The binder covered a patch of the DUF1642 domain-containing protein from Streptococcus agalactiae made of helical aromatic, aliphatic and charged side chains, bordered by an aspartate-rich loop. It was a 65-residue minibinder that met this surface with helices 1 and 3.

Target: PEVPQMIFDVIKSFDDDVDYLHQHMSRQSDEVREWLTHNEREFYEAWLAYPNITIEKEKLYTVEIPNPNERQLSFVLMRQLSGNVSIKVMHRDNLDLLKIDNNLQLTESEIRKDFDWAWQFRKDVTE

Starting binder: SKEEEKRKIRIYKIVAKQLLYNAPDGYKDEMQKYLDEFDAAKTVDEKYDVVMKMLDLHDEAKANN

Predicted structure:
Amino acid sequence: PEVPQMIFDVIKSFDDDVDYLHQHMSRQSDEVREWLTHNEREFYEAWLAYPNITIEKEKLYTVEIPNPNERQLSFVLMRQLSGNVSIKVMHRDNLDLLKIDNNLQLTESEIRKDFDWAWQFRKDVTE
Amino acid sequence: SKEEEKRKIRIYKIVAKQLLYNAPDGYKDEMQKYLDEFDAAKTVDEKYDVVMKMLDLHDEAKANN
Repeated sequence: PEVPQMIFDVIKSFDDDVDYLHQHMSRQSDEVREWLTHNEREFYEAWLAYPNITIEKEKLYTVEIPNPNERQLSFVLMRQLSGNVSIKVMHRDNLDLLKIDNNLQLTESEIRKDFDWAWQFRKDVTE
Repeated sequence: SKEEEKRKIRIYKIVAKQLLYNAPDGYKDEMQKYLDEFDAAKTVDEKYDVVMKMLDLHDEAKANN
């Protein structure tokens, strides 16, 4: 089975201290609980197979919003050295960087942290 | 190894009990029958097969809600 890193970490944390599953579920983050809501069978299958499970590659996205007032410019989301995401202005001649620059390719959680409103403009990197 | 099999059986039992606990009332009796079958099974592989049947029943119950 294949699971996100966060789910692998949860299952690993249970290995030595799994007597009461209910107790441990209440301690999990909102992100873990949300994933479980939509992927319950996958969770149990992974737990039953542990440690013979693999970690999903995290899906990466770009966010580009064309400037309605200056058609040669777009707003893009970019990972900074700090790890935070910020909005940058990018000329359309440089938009090929969306395909190759790691800092323009962001996870869902990186985008939604401070820019949830911009999630609607994402494109899958592998598309 | 016998320690690895013991660990697997422990985890399988916890998952089985969780699936019974979560089962809607219309499915509790059948889940309990599977848990009894799990307890009666002799091998790790047989116990695994029972837990997988319980997961299938869980998915059926979820689809009907």

All structures and outcomes here were computed, and none was measured. Each round tested one mutation on the baseline, the best design up to that point.

## Round 1: D56E

Binder Asp56, on helix 3, formed a salt bridge with target Arg41. The model suggested that D56E left affinity far lower than before. No reliable pose emerged. The charge was unchanged, so the extra methylene may have been the problem.

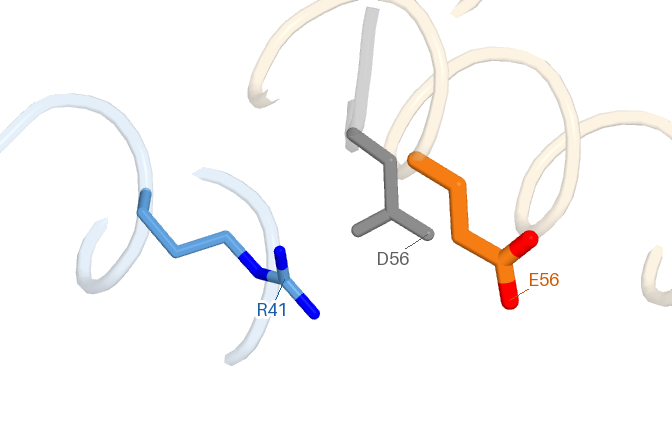
D56E beside target Arg41, with the old side chain gray, the new one orange and target residues blue. The close-ups each come from a single predicted structure, whose polar contacts are dashed; some don't hold up in repeat predictions, and the text doesn't count them.

## Round 2: V51K

Binder Val51, on helix 3, rested against target Leu48. Owing to V51K, the complex was predicted to strengthen, and this became the baseline.

Lys51 only grazed Leu48. Binder Arg7 gained hydrogen bonds to the backbone of target Trp47 and Leu48, and binder Arg10 gained one to that of target Asp16, while binder Val15 and Leu19 lost some hydrophobic packing. The benefit probably came from helix 1 settling differently.

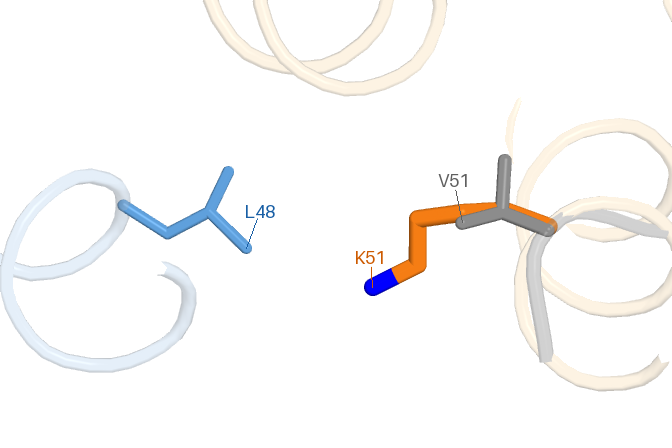
V51K near target Leu48, with the old binder laid onto the new pose.

## Round 3: E4Y

Binder Glu4, early in helix 1, had no lasting contact with the target. Predicted binding after E4Y was far worse than the baseline's. The model could not place the binder with confidence, which the contacts did not explain.

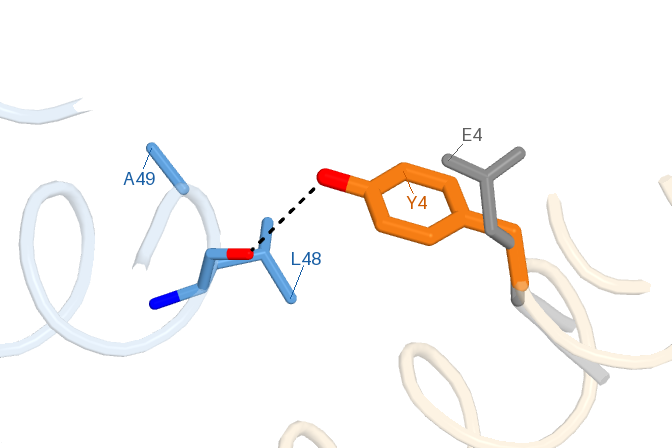
E4Y with target Leu48 and Ala49.

## Round 4: Q18S

Binder Gln18, on helix 1, lay against target Leu21 and His22 and hydrogen-bonded to the His22 backbone. When Q18S was assessed, the binder was predicted to perform about like the baseline, which stayed. Serine kept only the Leu21 contact, so glutamine's contacts with His22 apparently added little.

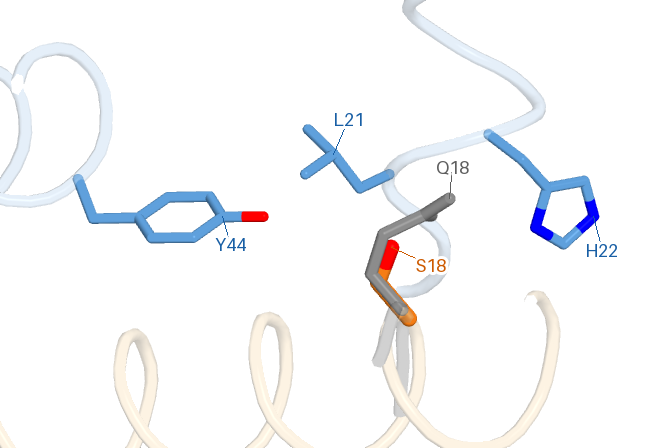
Q18S with target Leu21, His22 and Tyr44.

## Round 5: D56Q

D56Q replaced the binder aspartate that paired with target Arg41. The prediction classed it as strongly affinity-reducing, and it was dropped.

Gln56 made no consistent contact. Binder Leu55 also lost its backbone hydrogen bond to Arg41, and binder Gln18 and His58 lost packing on target His22 and Glu40, respectively. A longer, neutral side chain seemed unable to hold this region in place.

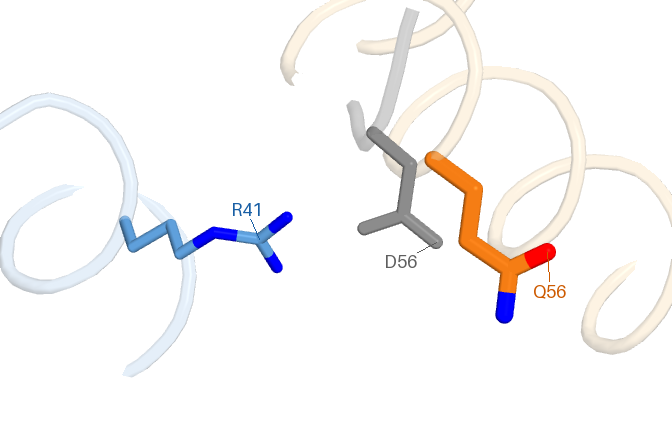
D56Q beside target Arg41.

## Round 6: R10K

Binder Arg10, on helix 1, touched target Asp16 and hydrogen-bonded to the backbone of target Asp15, Asp16 and Val18. The model suggested that R10K lowered affinity, so arginine stayed. Lysine kept only the Asp16 hydrogen bond, probably because its single amino group could not span the loop as a guanidinium could.

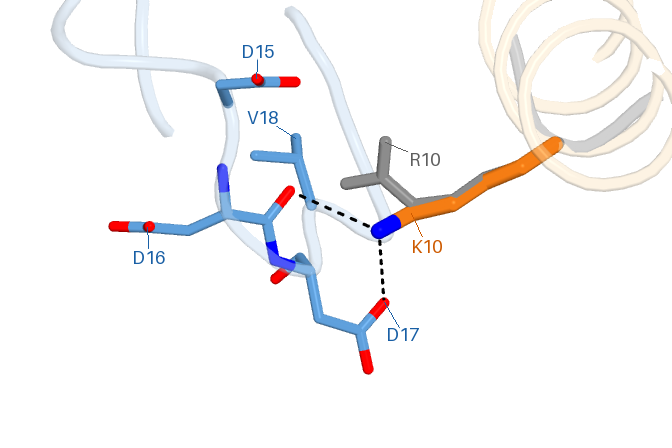
R10K with target Asp15, Asp16, Asp17 and Val18.

## Round 7: Q18E

Q18E put a charge on the binder residue that contacted target Leu21 and His22. With this mutation the modelled complex strengthened, and it became the baseline.

Glu18 kept glutamine's contacts and added another hydrogen bond to His22. A carboxylate suits a histidine ring that can donate a hydrogen bond, which likely explained the gain.

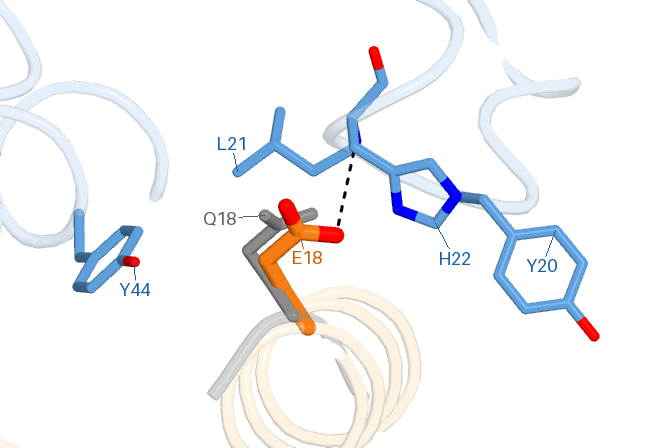
Q18E with target Tyr20, Leu21, His22 and Tyr44.

## Round 8: I14K

Binder Ile14, on helix 1, leaned on target Trp47. Computed binding after I14K was far worse than the baseline's. No dependable pose was found; presumably a charged, flexible side chain was a poor substitute for a branched hydrocarbon against the indole.

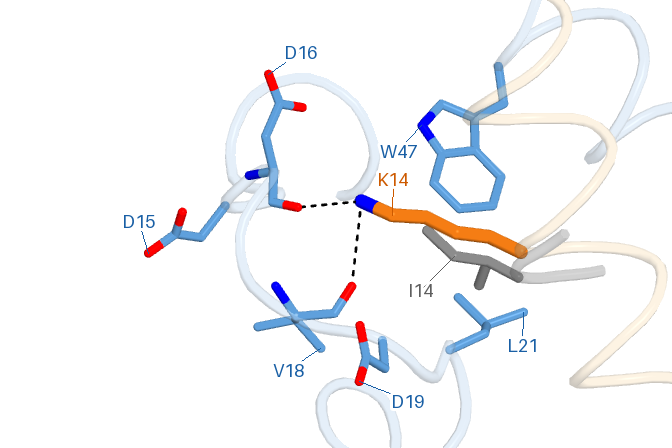
I14K with target Trp47, Leu21 and the loop around Val18.

## Round 9: Y21A

Binder Tyr21, on helix 1, packed against target His22. On assessment, Y21A was predicted to underperform the baseline and was set aside. Alanine made no lasting contact, evidently being too short to replace the ring.

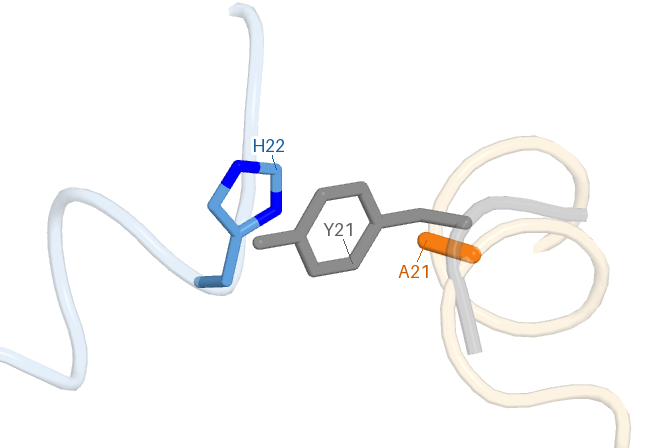
Y21A beside target His22.

## Round 10: E18R

Binder Glu18 touched target Leu21 and hydrogen-bonded to both the backbone and side chain of target His22. E18R was classed as sharply reducing predicted affinity. The pose became uncertain. Since serine had been tolerated here, arginine's bulk or positive charge was a likelier cause than lost hydrogen bonds alone.

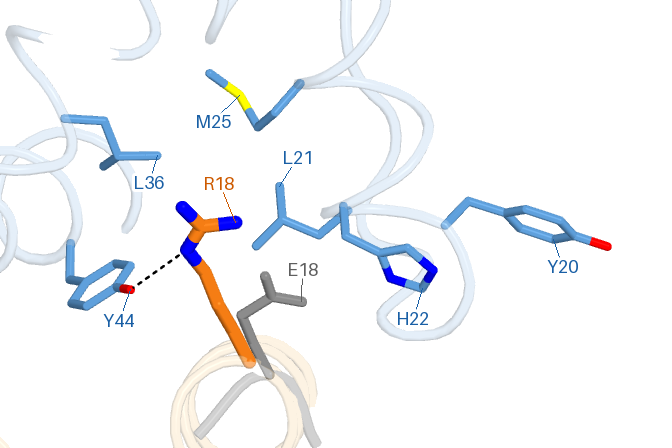
E18R among target Tyr20, Leu21, His22, Met25, Leu36 and Tyr44.

## Round 11: R10K

R10K was tried again, now alongside Glu18. In this baseline, binder Arg10 touched only target Asp16, hydrogen-bonding to its backbone. The model suggested that affinity stayed about where it was, and the baseline was kept.

Lysine preserved that hydrogen bond. Arginine had fewer bonds to lose than in round 6, which may explain the different result.

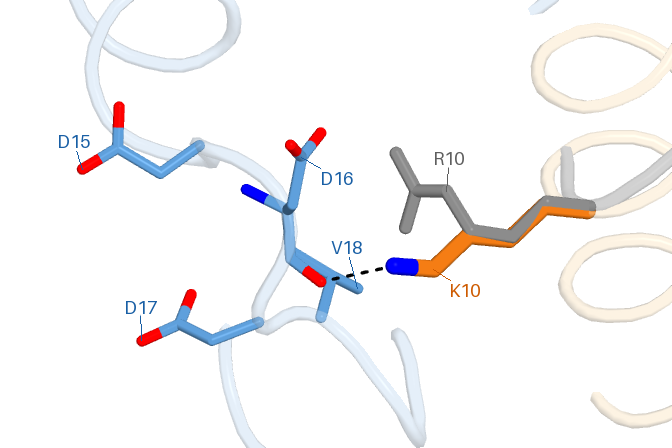
R10K with target Asp15, Asp16, Asp17 and Val18.

## Round 12: R7F

Binder Arg7, on helix 1, hydrogen-bonded to the backbone of target Trp47 and Leu48. Owing to R7F, the complex was predicted to weaken greatly. No trustworthy pose remained. Phenylalanine has no side-chain donors, so it probably left those carbonyls at the end of a target helix without a partner.

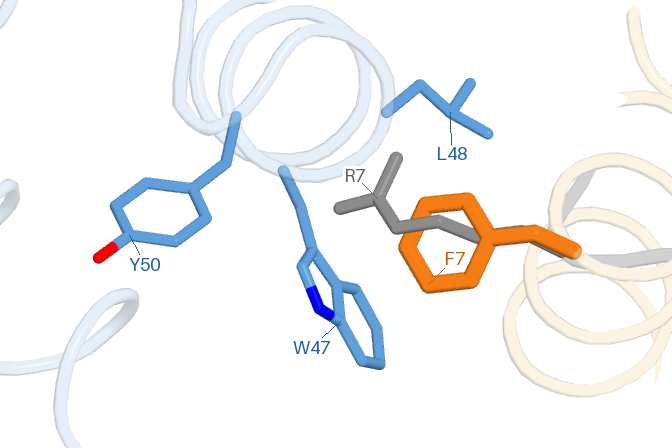
R7F with target Trp47, Leu48 and Tyr50.

## Round 13: L55Y

Binder Leu55, on helix 3, sat against target Tyr44, and its backbone hydrogen-bonded to target Arg41. Expected binding after L55Y fell far below the baseline's.

Tyr55 touched both residues, but the backbone hydrogen bond vanished, as did binder Asp56's salt bridge to Arg41 and binder His58's packing on target Glu40. The larger ring may have displaced helix 3. Binder Asp59 no longer sat near the like charge of Glu40, but that relief was evidently not enough.

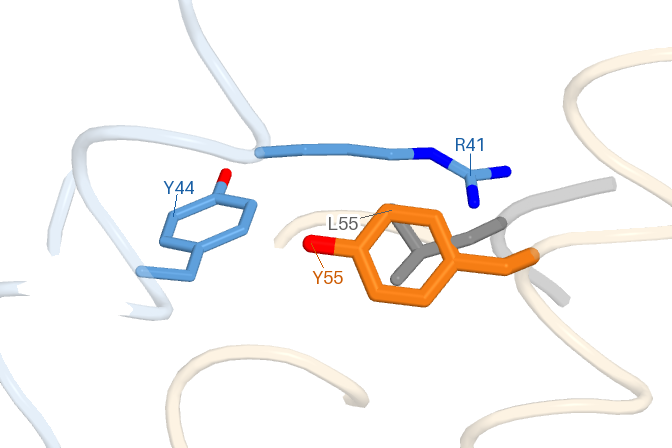
L55Y with target Arg41 and Tyr44.

## Round 14: D56E

Binder Asp56 still paired with target Arg41 when D56E was retested on the current baseline. The assessment predicted that the mutant would badly underperform it.

Glu56 hardly reached Arg41, and binder Leu55 lost its backbone hydrogen bond to that residue, while binder Asp59 again moved away from target Glu40. Together with rounds 1 and 5, this suggested that the site needed aspartate's short reach.

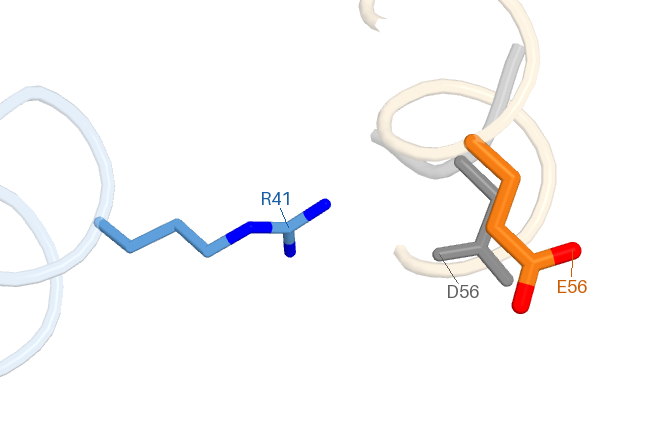
D56E beside target Arg41.

## Round 15: R10Y

Binder Arg10 lay against target Asp16 and hydrogen-bonded to its backbone. The prediction classed R10Y as affinity-enhancing, and it became the baseline.

Tyr10 hydrogen-bonded to the backbone of target Asp16 and Val18 and packed against Asp16 and Trp47. Binder Arg7 gained packing and a salt bridge with Asp16, and binder Ile14 reached target Asp19. Tyrosine probably suited this spot by offering a hydroxyl to the loop and a ring to the tryptophan.

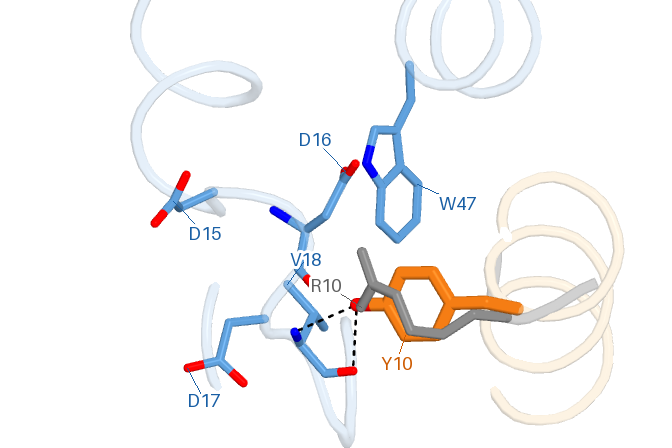
R10Y with target Asp15, Asp16, Asp17, Val18 and Trp47.

## Round 16: Y21H

Y21H changed the binder ring that lay against target His22. The model suggested that affinity was essentially unchanged, so tyrosine stayed. Histidine kept the contact; set beside the alanine result, this implied that either ring would serve.

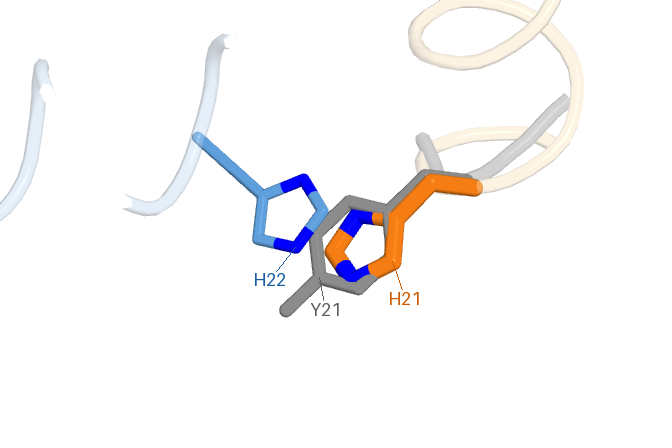
Y21H beside target His22.

## Round 17: E4Y

Binder Glu4 still had no persistent target contact when E4Y was repeated. With it, the modelled complex weakened severely. Again there was no reliable pose and no explanation in the contacts, though glutamate near a helix's N-terminus can help stabilize the helix.

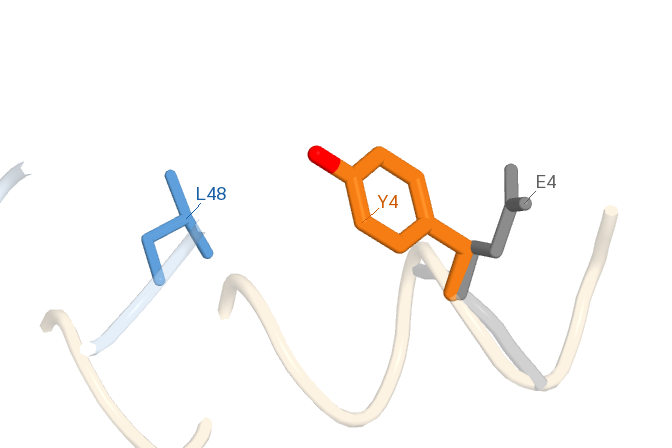
E4Y near target Leu48.

## What the predictions favored

The best design carried V51K+Q18E+R10Y. Its predicted binding was far better than the starting binder's, and its interface was modelled with confidence.

Final binder: SKEEEKRKIYIYKIVAKELLYNAPDGYKDEMQKYLDEFDAAKTVDEKYDVKMKMLDLHDEAKANN

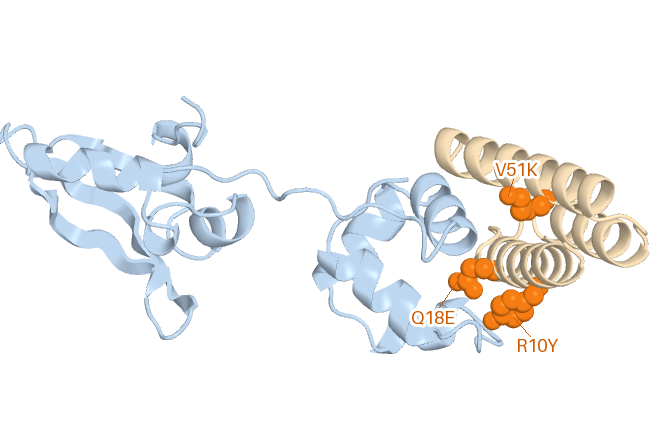
The whole final complex, with the target pale blue, the binder pale orange and side chains that differ from the start as orange spheres.

On helix 1, the predictions favored hydrogen-bond donors for the target's exposed backbone: binder Arg7 for target Trp47 and Leu48, and binder Tyr10 for target Asp16 and Val18. Binder Ile11, Tyr12, Ile14 and Val15 covered the hydrophobic patch of target Tyr44, Trp47 and Leu48, though only Ile14 was tested. Target His22 was best served by glutamate at binder position 18 and a ring at 21.

On helix 3, they favored a short acid at binder position 56 for target Arg41, leucine at 55 against target Tyr44, and lysine over valine at 51, probably for its effect on the pose. Binder His58, Asp59 and Lys62 added untested polar contacts with target Glu40 and Arg41.

The binder changes to avoid, by these predictions, were phenylalanine at 7, lysine at 14, arginine at 18, alanine at 21, tyrosine at 4 or 55, and any lengthening of Asp56, even with its charge preserved.